# Editing a nanobody against molybdopterin-guanine dinucleotide biosynthesis protein B

The target was molybdopterin-guanine dinucleotide biosynthesis protein B from Rhodospirillales. The site comprised mainly loops, a short strand and a helix near its C-terminus.

Target sequence: MRIIGIVGPSGSGKTSLLKLLIPELARRGLRVATVKHSHHGAQPDGPGDPGFEARAAGAVASLVAGPERWIKVCQESVGDEPSLNDVLARLTGADLVLIEGFKRYPHPKIEVHRPSHGRDPLWPTDASVVAVASDAPSLSGLDRPLLALGDIGAVADFLLTHCGFA

Starting nanobody, numbered sequentially along its chain: QVKLQQSGGGLVQPGGSLRLSCAASESISSFNAMGWYRQAPGNQRELVATIFRGGTANYADSVKGRFTISRDNAKNTVYLQMNNLEPGDTAVYYCNLGYTTTSGRYKGYWGQGTQVTVSS

All structures and binding outcomes here were computed rather than measured.

Initially, the binder's Phe52 lay against target loop residues Asp143 and Arg144. Its Tyr106 bridged the target's Pro145 and helix residues Phe158 and Thr161, while its framework residues Tyr37 and Trp110 met target His162. Each trial edited the running best, beginning with this design.

## 1. Y109R

The predicted verdict on Y109R, in CDR3, was neutral. Neither tyrosine nor arginine held a steady contact with the target, which may explain why the added charge mattered little. Binder Gln44 lost its hydrogen bond to target Asn85, and the starting design remained the running best.

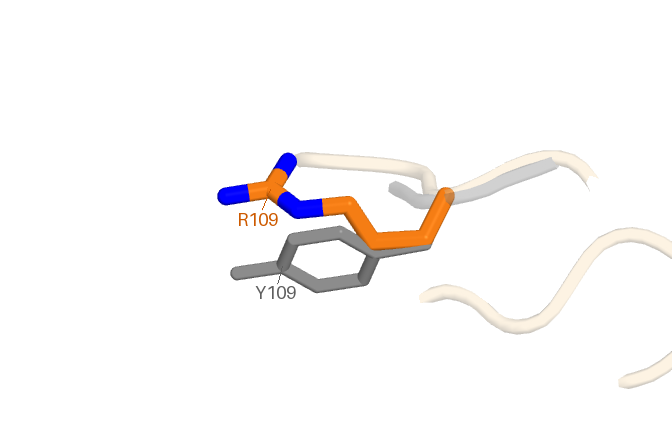
Y109R in the new pose, with the old side chain gray, the new one orange and no target residue (blue in other close-ups) near enough to draw. These views use one predicted model apiece and draw its polar contacts as dashes; a bond that most other predictions lack is treated as absent in the text.

## 2. G108L

Once G108L was introduced into CDR3, the modelled interaction weakened. Glycine had only grazed target Thr161, and the leucine variant could not be placed reliably. A branched side chain may have been too bulky beside the target helix, and the edit was dropped.

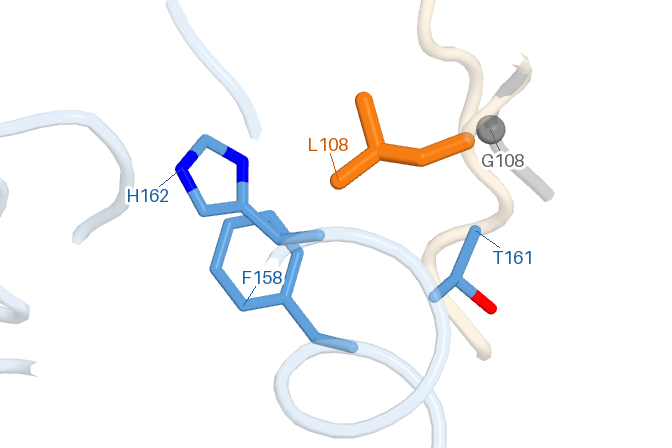
G108L overlaid on the earlier pose, beside target Phe158, Thr161 and His162.

## 3. Y109L

For Y109L, the predicted outcome was a gain of affinity. Leucine engaged the target no more steadily than tyrosine had, but the pose shifted. Binder Asn32 settled against target Pro145, while binder Tyr37 left target Pro108 to touch Gly164 and hydrogen-bond to the His162 backbone. Binder Gln44 let go of target Ile3 and Asn85. The benefit therefore seemed indirect, and this variant became the running best.

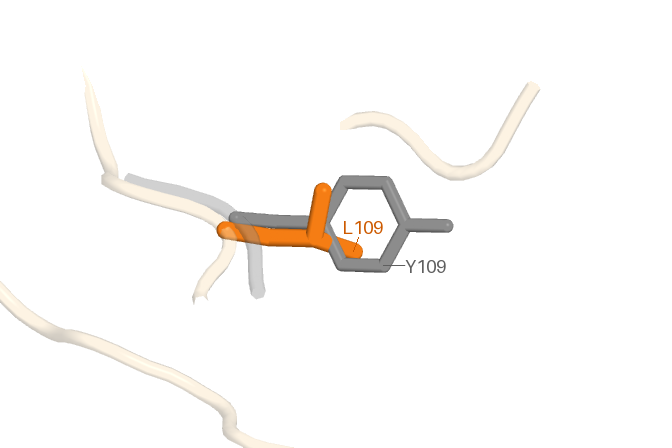
Y109L in the new pose, with no target residue near enough to draw.

## 4. F52L/G108H

F52L/G108H, spanning CDR2 and CDR3, was judged a large loss in predicted binding. Binder Phe52 had rested on target Val130, Asp143 and Arg144, and binder Gly108 had skimmed target Thr161. The variant had no dependable pose and was discarded. Losing a flat aromatic surface, crowding the helix, or both could have been responsible.

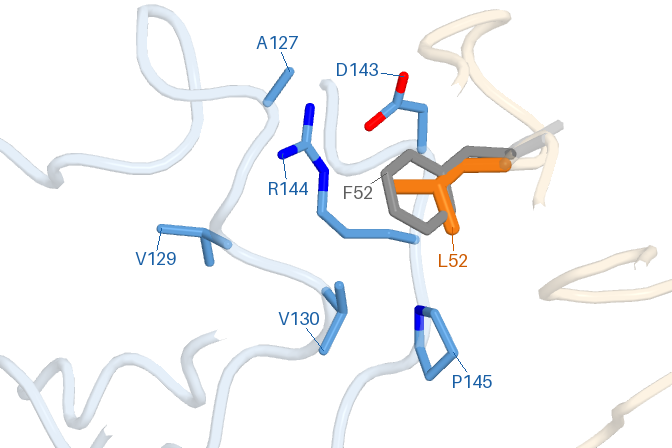
F52L overlaid on the earlier pose, near target Val130, Asp143 and Arg144.

## 5. F52Y

With F52Y in place, the computed interaction weakened. Tyrosine kept the ring's contacts, added packing against target Ala127, and hydrogen-bonded to the backbone of Ala127 and Val129. However, binder Asn58 lost its own bond to the Ala127 backbone. The hydroxyl may have displaced an existing partner while paying a cost for leaving water, so phenylalanine stayed.

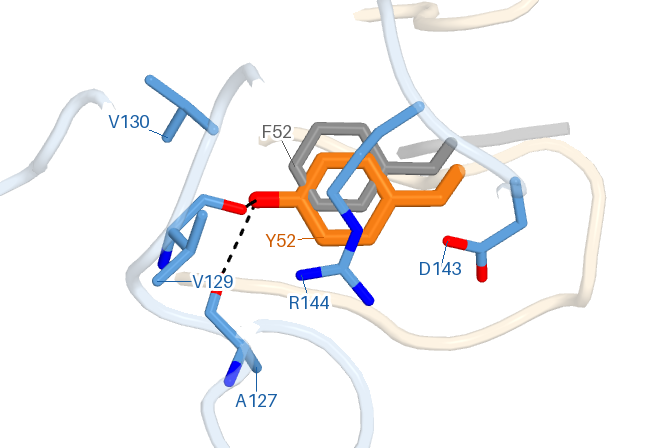
F52Y among target Ala127, Val129, Val130, Asp143 and Arg144.

## 6. S30R/G108S

The prediction for S30R/G108S was higher affinity. Position 30, in CDR1, had no lasting target contact before or after, and binder Ser108 brushed target Thr161 just as glycine had. Elsewhere, binder Gln44 left target Arg2, and binder Arg105 no longer sat near target Arg28. Relief of charge repulsion may have helped, but neither edit could be credited alone. Both were carried forward.

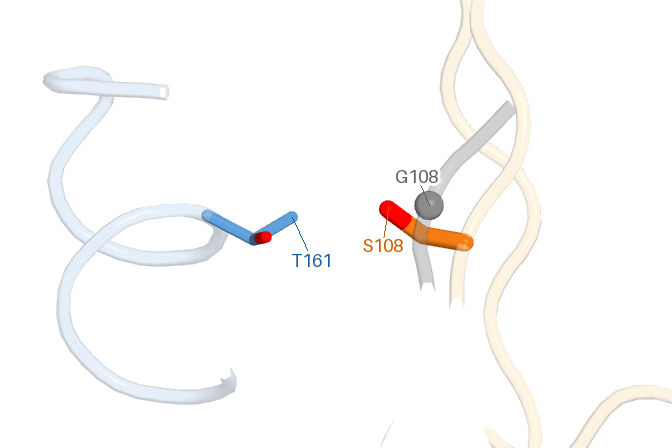
G108S beside target Thr161.

## 7. M34V

The computed verdict on M34V, in CDR1, was a gain. Neither side chain steadily touched the target, yet binder Asn32 gained a hydrogen bond to the backbone of target Arg144, and binder Tyr106 gained packing against target Asp157. The shorter, beta-branched valine may have adjusted how the binding loops sat. It joined the running best.

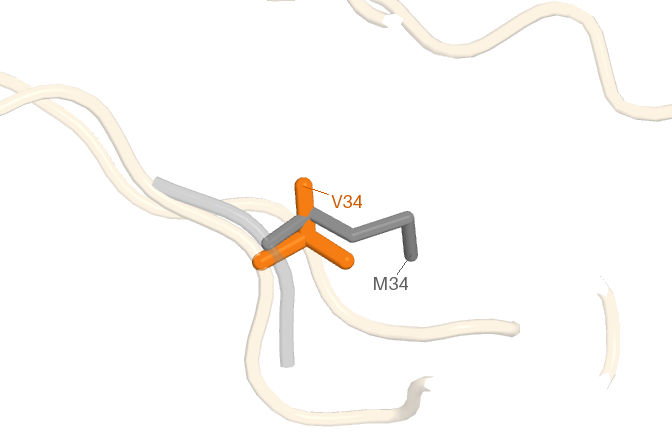
M34V, with no target residue near enough to draw.

## 8. N32T

After N32T entered CDR1, the predicted interaction stayed about as strong. Threonine kept the packing against target Arg144 and Pro145 and added Asp143, but lacked asparagine's bond to the Arg144 backbone. Binder Tyr37 also lost its bond to the backbone of target His162. Extra packing perhaps offset these losses, and the running best kept Asn32.

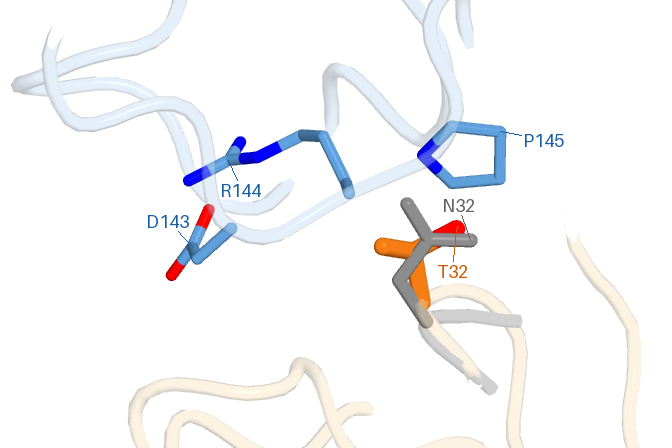
N32T against target Asp143, Arg144 and Pro145.

## 9. S108N

For S108N, the predicted outcome was a large loss of affinity. Serine had lightly touched target Thr161, whereas asparagine hydrogen-bonded to target Ser138 in a shifted pose. Binder Tyr37 lost its bond to the target's His162 backbone and its contact with Gly164, and binder Leu47 left His162. As with leucine, the larger side chain may not have fitted beside the helix. Serine stayed.

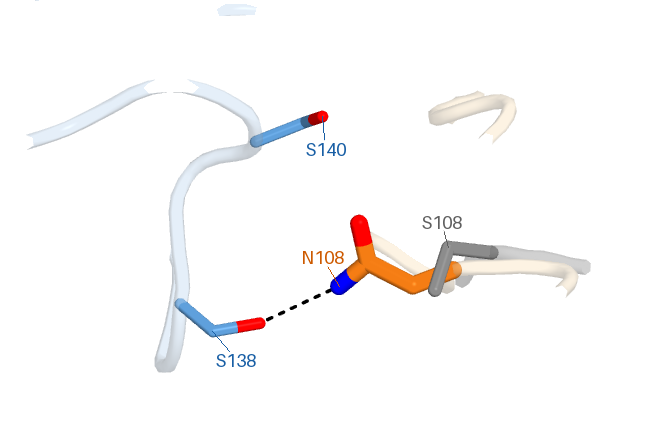
S108N in the new pose, near target Ser138 and Ser140.

## 10. T100S/L109Y

The CDR3 pair T100S/L109Y came out as a predicted gain. Serine preserved threonine's hydrogen bond to the backbone of target Leu146 and also nestled against Pro145 and Leu146. The binder's restored Tyr109 made no steady contact, while its Gly104 gained a backbone-to-backbone bond with target Ala148. Removing threonine's methyl group may have let the loop approach the strand, although neither edit was tested alone in this design. Both were kept.

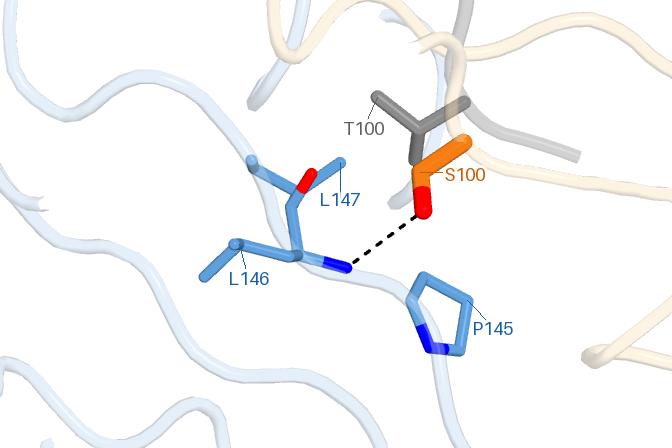
T100S alongside target Pro145, Leu146 and Leu147.

## 11. T102I

Once T102I was introduced into CDR3, the modelled interaction weakened sharply. Threonine had made only glancing contact with target Pro137, and the variant had no reliable placement. So slight a contact did not explain so large a loss. The edit was dropped.

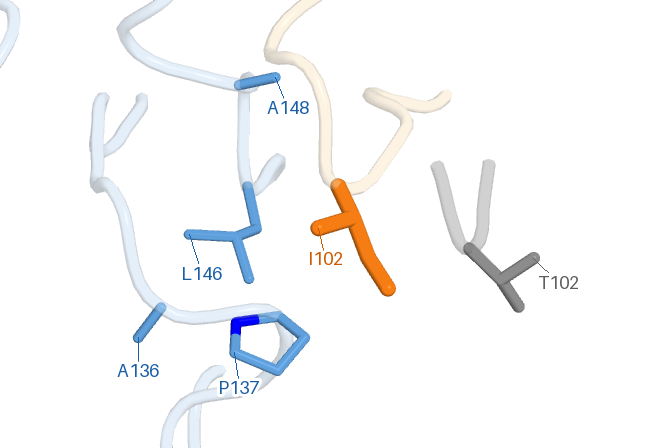
T102I overlaid on the earlier pose, near target Ala136, Pro137, Leu146 and Ala148.

## 12. R53W/S103Y

R53W/S103Y was predicted to lower affinity greatly. In CDR2, Arg53 had hydrogen-bonded to the backbone of target Leu142 and Asp143 and leaned on Asp143. In CDR3, Ser103 had just reached target Ala148. No convincing pose emerged, perhaps because one or both aromatic replacements were too bulky. Neither was kept.

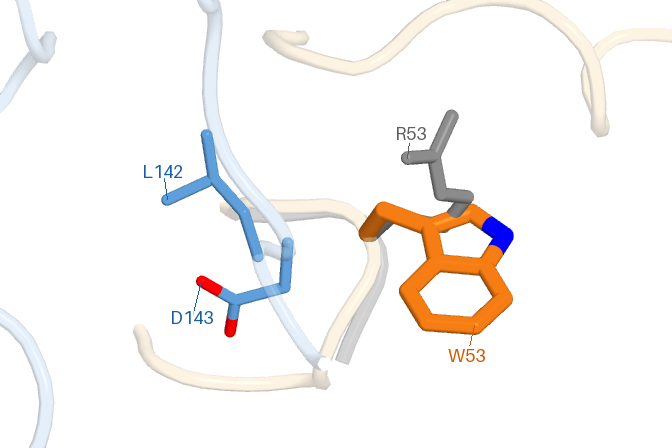
R53W overlaid on the earlier pose, beside target Leu142 and Asp143.

## 13. S100K/Y106E

The computed verdict on S100K/Y106E was a heavy loss. Binder Ser100 had fitted against target Pro145 and Leu146, while binder Tyr106 had covered target Pro145, Leu147, Asp157, Phe158 and Thr161. The variant could not be positioned with confidence and was set aside. Lysine may have crowded the strand, and glutamate may have been ill suited to a largely nonpolar patch bordered by an aspartate.

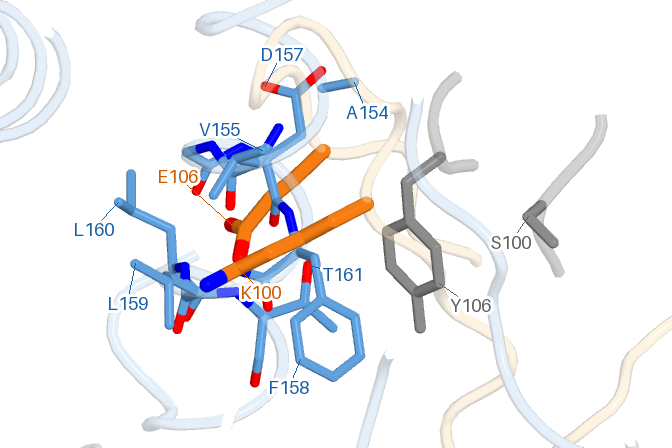
S100K/Y106E overlaid on the earlier pose, with target Ala154 through Thr161.

## 14. Y106N

With Y106N alone, the predicted interaction became far weaker. The binder adopted a different pose, in which asparagine hydrogen-bonded to the backbone of target Leu142 and Arg144. This suggested that tyrosine's broad ring anchored CDR3 between the target's strand and helix, a role the new polar contacts could not fill. Tyrosine stayed.

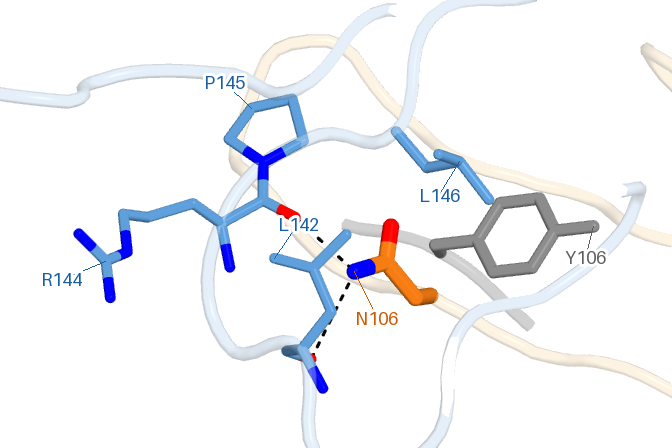
Y106N in the new pose, near target Leu142, Arg144, Pro145 and Leu146.

## 15. N32L/N58W

For N32L/N58W, in CDR1 and CDR2, the expected outcome was a steep fall in affinity. The asparagines had bonded to the backbone of target Arg144 and Ala127, respectively, and the variant's pose was uncertain. Since Thr32 had been tolerated without the first bond, added bulk or loss of the second may have mattered more. The pair was discarded.

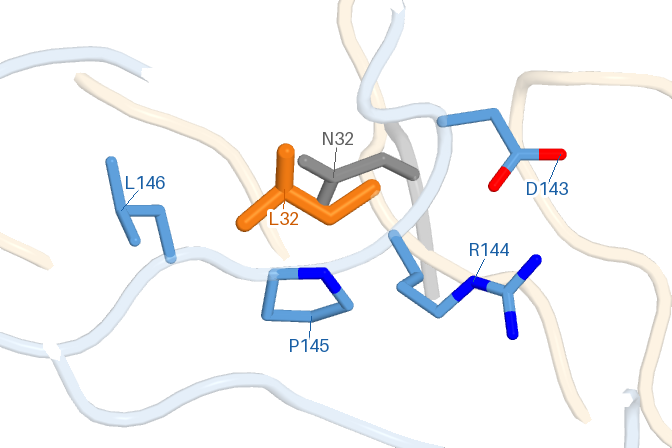
N32L overlaid on the earlier pose, beside target Asp143 through Leu146.

## 16. G104F

G104F, in CDR3, was judged a large predicted loss. Glycine's backbone had paired with that of target Ala148, and no trustworthy pose was found with phenylalanine. That pairing may require a close approach or backbone angles that glycine most easily allows. The running best was unchanged.

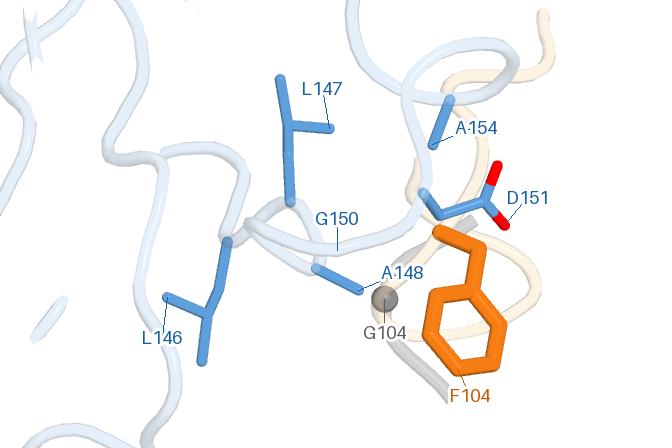
G104F overlaid on the earlier pose, near target Leu147, Ala148, Asp151 and Ala154.

## 17. G104L/S108H

Once G104L/S108H was introduced, the modelled interaction weakened severely. The edits replaced the glycine bonded to target Ala148 and the serine grazing target Thr161, leaving the pose unresolved. Larger residues had already fared poorly at each position separately, so either could have contributed. Neither was kept.

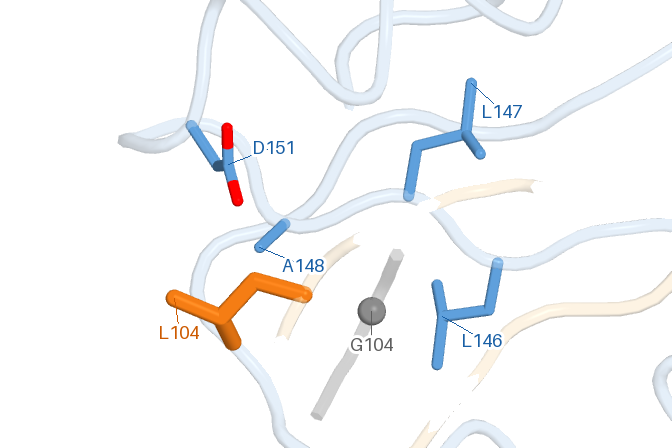
G104L overlaid on the earlier pose, near target Leu146, Leu147, Ala148 and Asp151.

## What this target wants from a binder

The overall best design came from trial 10 and carried S30R/M34V/T100S/G108S. Its predicted binding was far better than that of the start, with a confidently modelled interface.

Final sequence: QVKLQQSGGGLVQPGGSLRLSCAASESISRFNAVGWYRQAPGNQRELVATIFRGGTANYADSVKGRFTISRDNAKNTVYLQMNNLEPGDTAVYYCNLGYSTTSGRYKSYWGQGTQVTVSS

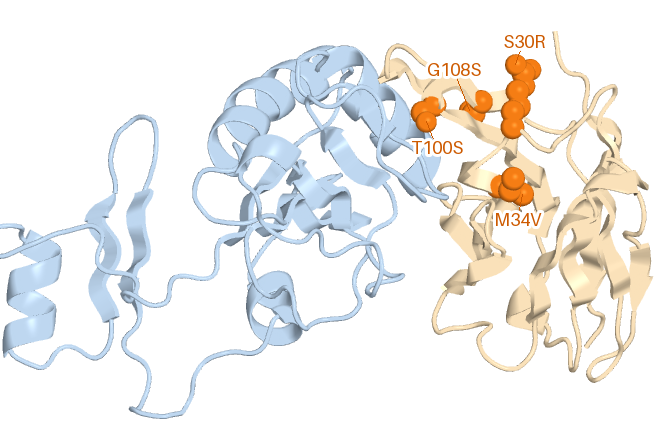
The final complex, with the target pale blue, the binder pale orange and side chains that differ from the start as orange spheres.

The predictions favored hydrogen bonds to the target's exposed backbone: from binder Arg53, Asn32, Ser100 and Gly104 along target Leu142 to Ala148, and from binder Asn58 to target Ala127. They also favored aromatic packing, with binder Phe52 against target Val130, Asp143 and Arg144, and binder Tyr106 between strand and helix. The binder's Tyr37, Leu47 and Trp110 held the target's C-terminal end, and its Arg105 formed a salt bridge with target Asp151, though these four were never varied.

Small residues were preferred at binder positions 100, 104 and 108, as was valine over methionine at 34, outside the direct contacts. The predictions argued against enlarging 104 or 108, adding a hydroxyl to Phe52, placing isoleucine at 102, or trading Tyr106 for a small polar residue, even when the replacement made new hydrogen bonds.